# A nanobody against an Opitutaceae polyketide cyclase family protein

We start with a nanobody of 120 residues, which lays its CDR3 loop alongside a strand of its target and against a neighbouring helix. The target is an Opitutaceae protein of the polyketide cyclase / dehydrase and lipid transport family. Every structure and outcome here is computed rather than measured, and real binding may differ.

The target: MQTRLLTLTLAAPRATAFNFLADIENLPAWTGGLCEWVELHREGWWAYTALGELAVETKVDDIAGVIDLSLRHVSGWSLVIPLRVRSDGEGGALVHAACRQTAGLTDEHYERLFEALLTGLRELPAQLHPELAVA

The starting nanobody: QVQLQESGGGLVQAGGSLRLSCAASGSIPNVKEMGWYRQAPGKEREQVAGIDSDGRTYYADSVKGRFTISRDNDTVYLQMNSLKPEDTAVYYCAAEVDVNPVVKITVTYWGQGTQVTVSS

Predicted starting complex, target first:
Amino acid sequence: MQTRLLTLTLAAPRATAFNFLADIENLPAWTGGLCEWVELHREGWWAYTALGELAVETKVDDIAGVIDLSLRHVSGWSLVIPLRVRSDGEGGALVHAACRQTAGLTDEHYERLFEALLTGLRELPAQLHPELAVA
Amino acid sequence: QVQLQESGGGLVQAGGSLRLSCAASGSIPNVKEMGWYRQAPGKEREQVAGIDSDGRTYYADSVKGRFTISRDNDTVYLQMNSLKPEDTAVYYCAAEVDVNPVVKITVTYWGQGTQVTVSS
Repeated sequence: MQTRLLTLTLAAPRATAFNFLADIENLPAWTGGLCEWVELHREGWWAYTALGELAVETKVDDIAGVIDLSLRHVSGWSLVIPLRVRSDGEGGALVHAACRQTAGLTDEHYERLFEALLTGLRELPAQLHPELAVA
Repeated sequence: QVQLQESGGGLVQAGGSLRLSCAASGSIPNVKEMGWYRQAPGKEREQVAGIDSDGRTYYADSVKGRFTISRDNDTVYLQMNSLKPEDTAVYYCAAEVDVNPVVKITVTYWGQGTQVTVSS
């Protein structure tokens, strides 16, 4: 059972970062190519990913800065991505993503999740503050 | 693929000592800091001690003077003296890597944890 914590400092305000990450429609934009698109079905959101079609489950608490994202496969395994978004005290934001290998997630799938999140978070500053990401 | 493994935990009476060790099973390039964290039941994980690549150390106020962190190549140690019941927790080794200096992103690799129990 592996755990890796990704921590990113953003110049974007906390609210901007939180609202972007909490919006399920933005999953393709920040998951490093893992999620190709999302669709809203009668039973809820679905993510179409390199690892298959996954049911989206999310718990959001704006005040606490919590975005608990879970993508569940019909076979029973899940990609679990707990996000925390906090103010850095200087007008920017801190984003924490805990990349935890849950039971049933193979080492191969875990490495793909980690690499995708790392890639996507590297690109996040440019999506939120394009003029500041160049510096 | 990097894995961290802790050892040296156990049961000890108050006032006793333990020495924790943490070894990496693979190469971790560009390590910024290695350290120890602990988590008691129902509490958040807190940093106990850290040591950076220059040998500079950090200690939580609750353990200053009692705990000493040291590093020998790829192994980090935590010497814990004058242990108290409130030191009871699962202790985790961590390694922090600065992946991208232009985009400030850090990866923290975690060990599996070792139980430390201090009886009164």

Numbering runs sequentially along each chain, not by an antibody scheme. The binder's Lys104, Thr106 and Thr108 make backbone hydrogen bonds with the target's Thr9, Thr7 and Leu5, pairing like strands in a sheet. Between them, binder Ile105 rests on target Leu118 and Leu121, and binder Val107 on target Leu6 and Phe114.

Earlier in the loop, binder Val99 meets target Leu118, and binder Val103 meets target Arg122 and Pro125. At the other end, the binder's Tyr109 lies against target Arg4, while its framework residues Trp110 and Gln112 reach target Thr3 and Met1.

Each step makes two replacements in the baseline, our best binder so far.

## The paired strand and its neighbours

If T106S and V107W go ahead, the baseline is predicted to remain by far the better binder. The variant cannot be placed reliably on the target. Serine could still make the backbone bond to target Thr7, but it favors a strand less than threonine does. Tryptophan may be too bulky for valine's place against target Leu6 and Phe114. Either could be responsible.

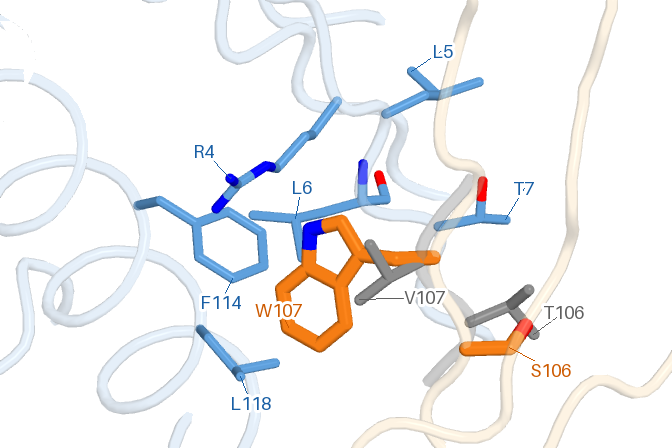
V107W and T106S laid onto the baseline pose near target Leu6, Thr7 and Phe114, with old side chains gray, new ones orange and target residues blue. Dashes in these pictures mark polar contacts in a single prediction; only those that persist from model to model count as bonds in the text.

Our next entry is K104V with T106Q: a large predicted regression. Both original residues bond through their backbones, to target Thr9 and Thr7, and the variant has no dependable pose. Backbone pairing may still depend on side chains, since threonine's branching favors an extended chain more than glutamine does.

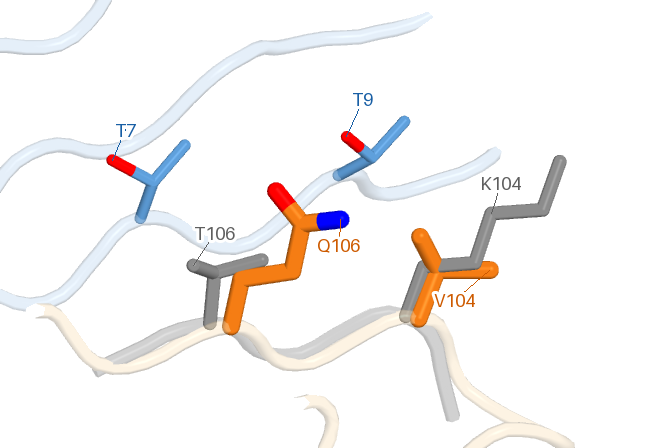
K104V and T106Q beside target Thr7 and Thr9.

For V103I with V107A, we note that the nanobody is expected to bind worse, and its placement becomes uncertain. Isoleucine adds bulk where valine meets target Arg122 and Pro125. Alanine removes much of the surface covering target Leu6 and Phe114, which plausibly leaves that patch underfilled.

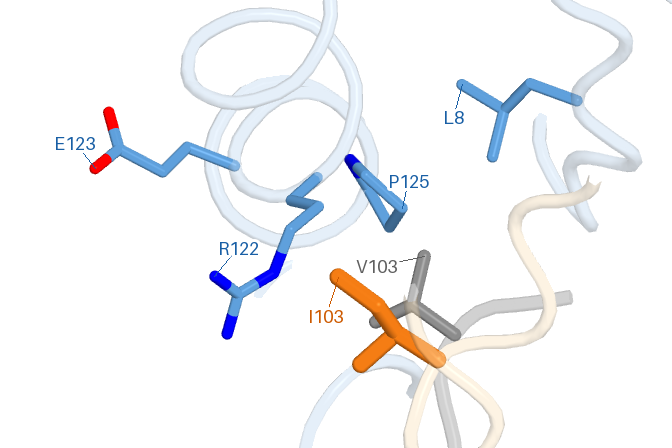
V103I laid onto the baseline pose near target Arg122 and Pro125.

If we introduce V103A and T106I, we see much looser predicted binding, with no clear docking position. Alanine offers less to target Arg122 and Pro125. Isoleucine keeps threonine's branching opposite target Thr7 but loses its hydroxyl. We cannot separate the two effects.

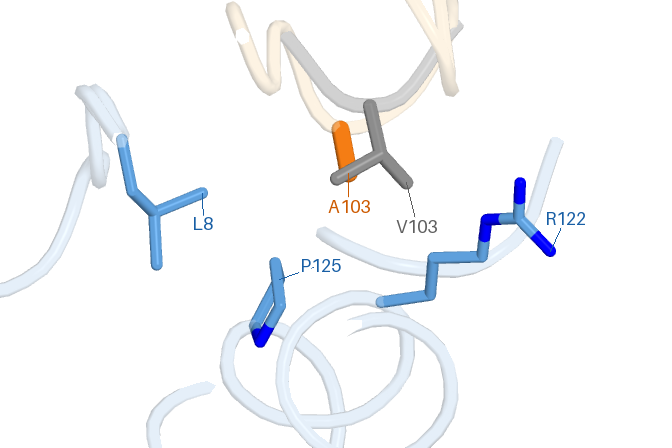
V103A near target Leu8, Arg122 and Pro125.

## The loop against the helix

The V99L and I105V variant may well bind far less tightly than the baseline, by prediction. Both original side chains touch target Leu118, and the isoleucine also reaches target Leu121. Lengthening one and shortening the other may spoil that shared fit, although we have no reliable pose to check.

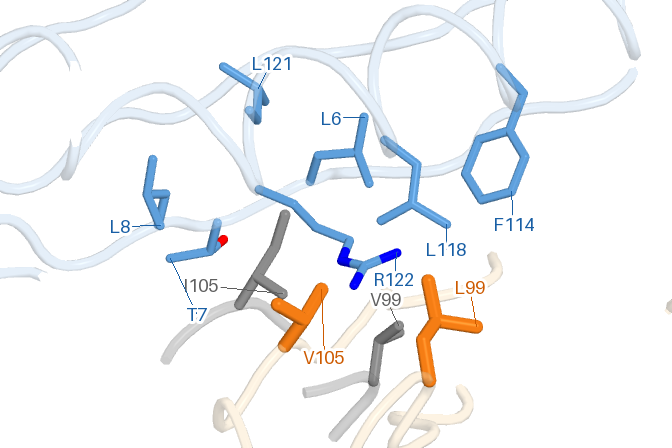
I105V and V99L laid onto the baseline pose near target Leu118 and Leu121.

If K104R and I105G go ahead, the baseline is expected to be much the stronger binder. Arginine keeps the positive charge opposite target Thr9. Glycine removes the side chain covering target Leu118 and Leu121 and makes the backbone more flexible, so it is the likelier reason that no settled pose emerges.

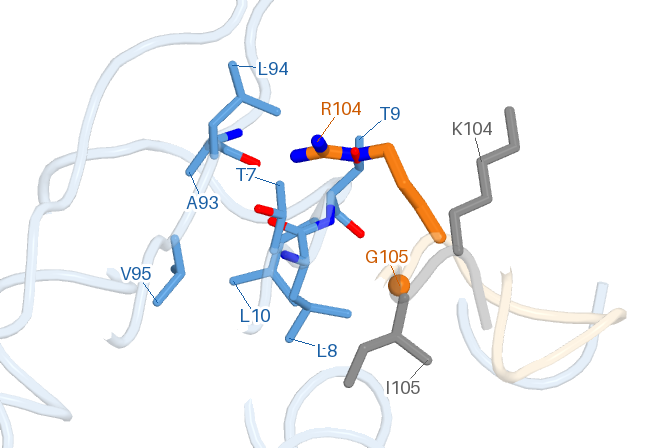
K104R and I105G laid onto the baseline pose near target Thr7, Leu8 and Thr9.

Our next entry is D98T with N100D: a large predicted improvement. The binder's Asn100 only grazes target Arg122, whereas aspartate, similar in size but negatively charged, forms a salt bridge with it. Binder Lys104 also gains packing against target Thr9. Binder position 98 has no lasting contact before or after, so the salt bridge is the natural explanation, though D98T may help shape the loop.

Both replacements go forward. In this new baseline, binder Ile105 also touches target Leu8.

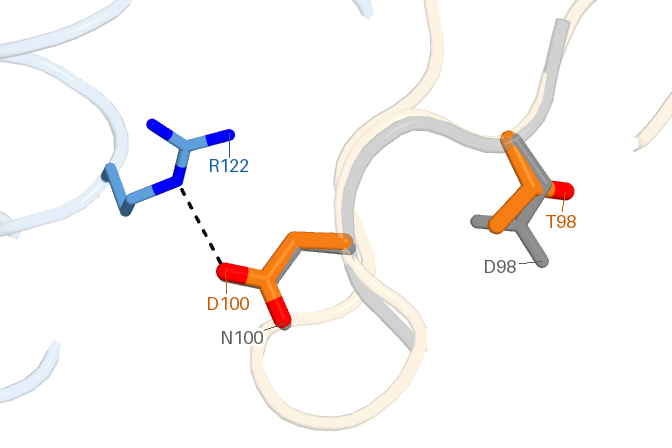
N100D and D98T with target Arg122.

For I105N with T106Y, we note far worse computed binding, and no trustworthy placement. Asparagine puts a polar amide where isoleucine lies among target Leu8, Leu118 and Leu121, whose side chains offer no hydrogen bonds. Tyrosine's large ring may also disturb the pairing with target Thr7.

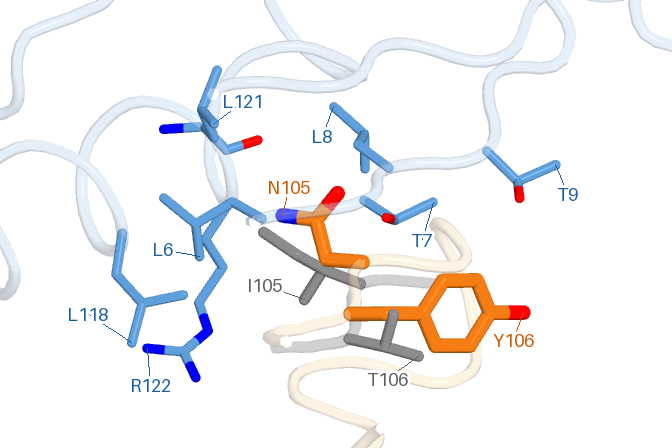
I105N and T106Y laid onto the baseline pose near target Thr7, Leu8, Leu118 and Leu121.

If we introduce D100W and K104W, we see much looser modelled binding. The charge that pairs with target Arg122 is gone, and a bulky ring replaces the lysine lying against target Thr9. Lost attraction and crowding could both explain why the pose becomes uncertain.

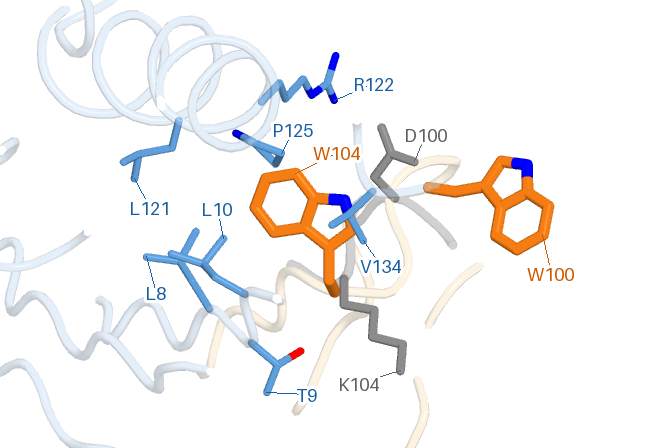
K104W and D100W near target Thr9 and Arg122.

The V99L and I105P variant may well bind far more weakly than the baseline, the prediction suggests. Binder Val99 only brushes target Leu118 and Arg122 in this baseline, while binder Ile105 sits among the three target leucines. Proline would shrink that contact and probably kink the strand, which fits the absence of a well-defined pose.

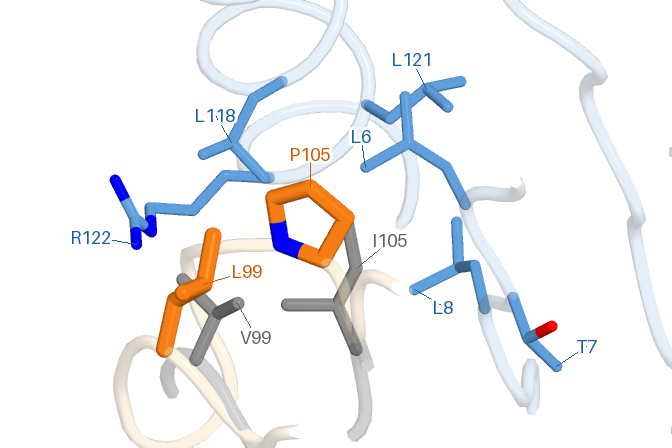
I105P and V99L laid onto the baseline pose near target Leu8, Leu118 and Leu121.

## Around the target's Arg4 and Arg122

If V102E and Y109L go ahead, the baseline is predicted to be the better binder by a wide margin. Leucine still touches target Arg4, as tyrosine does, and binder position 102 has no stable contact either way. These contacts do not explain the loss.

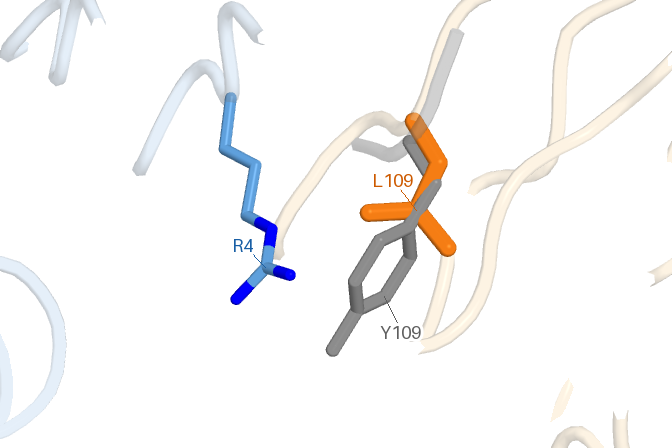
Y109L beside target Arg4.

Our next entry is D100L with I105V: a large computed regression, with no reliable placement. Leucine cannot form the salt bridge to target Arg122, and valine has less reach toward target Leu8, Leu118 and Leu121. Both attachments plausibly suffer.

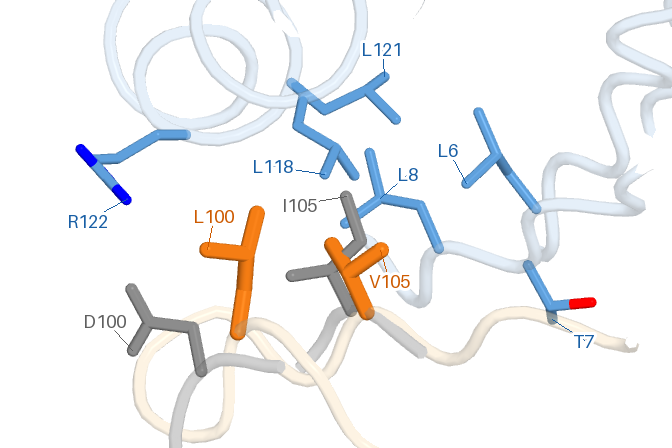
I105V and D100L near target Leu8, Leu118, Leu121 and Arg122.

For V102I with Y109I, we note that the nanobody is modelled to bind worse. Binder position 102 again makes no lasting contact, and binder Ile109 loses the tyrosine's contact with target Arg4. A flat aromatic ring often suits arginine's charged group. That would fit both replacements of this tyrosine, though each comes with a change at 102.

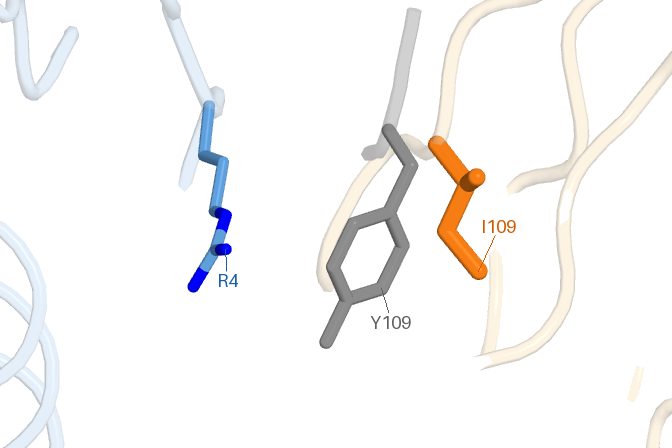
Y109I beside target Arg4.

## The leucine patch and its rim

If we introduce P29D and I105L, we see tighter predicted binding. Binder Leu105 keeps the contacts with target Leu8, Leu118 and Leu121 and adds target Arg122. Leucine branches farther from the backbone than isoleucine, which may suit this surface. Binder position 29, in CDR1, has no stable contact in either form, but an indirect contribution remains possible. Both replacements join the baseline.

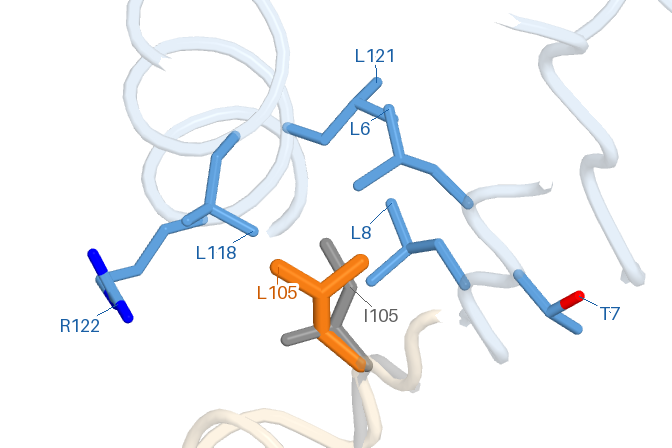
I105L among target Leu8, Leu118, Leu121 and Arg122.

The D100A and L105V variant may well bind far less tightly than the baseline, as computed. Alanine gives up the salt bridge to target Arg122, valine shortens the side chain lying on the target's leucines, and the pose is unresolved. Valine at binder position 105 again accompanies a large loss, though never on its own.

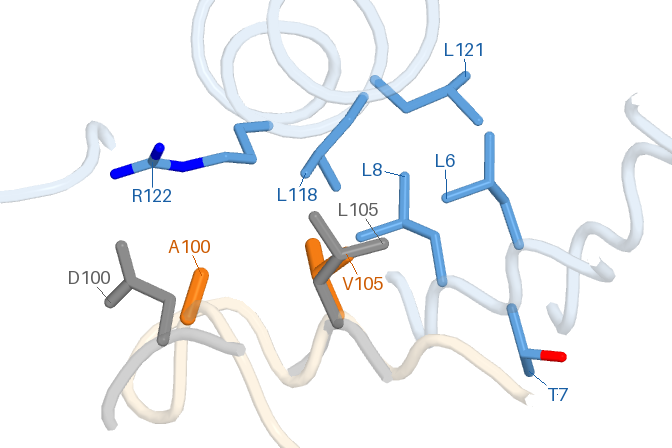
L105V and D100A near target Leu8, Leu118, Leu121 and Arg122.

If V99L and V103P go ahead, the baseline is expected to remain the better binder. Binder Leu99 keeps valine's contact with target Leu118, but binder position 103 shifts from target Arg122 to Pro125. Binder Lys104 also loses its packing against target Thr9, and binder Leu105 its contact with target Arg122. Proline may be reshaping the loop at its neighbours' expense.

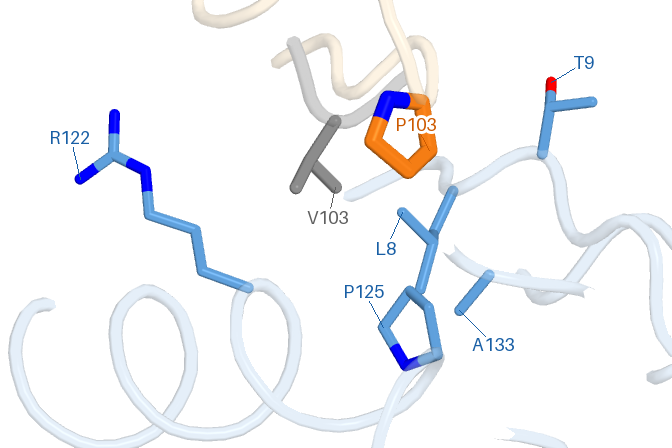
V103P near target Thr9, Arg122 and Pro125.

## The whole interface

The best design carries P29D, D98T, N100D and I105L. It is predicted to bind far better than the starting nanobody, and its interface is modelled with confidence.

Its sequence: QVQLQESGGGLVQAGGSLRLSCAASGSIDNVKEMGWYRQAPGKEREQVAGIDSDGRTYYADSVKGRFTISRDNDTVYLQMNSLKPEDTAVYYCAAEVTVDPVVKLTVTYWGQGTQVTVSS

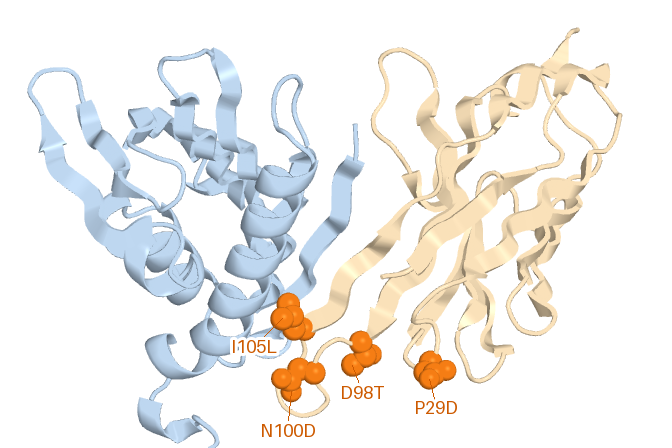
The whole final complex, with the target pale blue, the binder pale orange and side chains that differ from the start as orange spheres.

So what does this target want? Our replacements all come in pairs, so the preference at any one position is an inference. The predictions favor an extended CDR3 whose Lys104, Thr106 and Thr108 pair with the backbone of target Thr9, Thr7 and Leu5. They favor medium-sized hydrophobic side chains in between: binder Leu105 against target Leu8, Leu118, Leu121 and Arg122, and binder Val107 against target Leu6 and Phe114.

Around that core, they favor a negative charge at binder position 100 for target Arg122, valines at binder positions 99 and 103 against the helix, and the binder's aromatic Tyr109 beside target Arg4.

They disfavor designs that remove the binder's Asp100, put a small, polar or proline residue at 105, or make 107 much larger or smaller. Every variant that replaces the binder's Val99, Val103, Lys104, Thr106 or Tyr109 is also predicted to bind worse.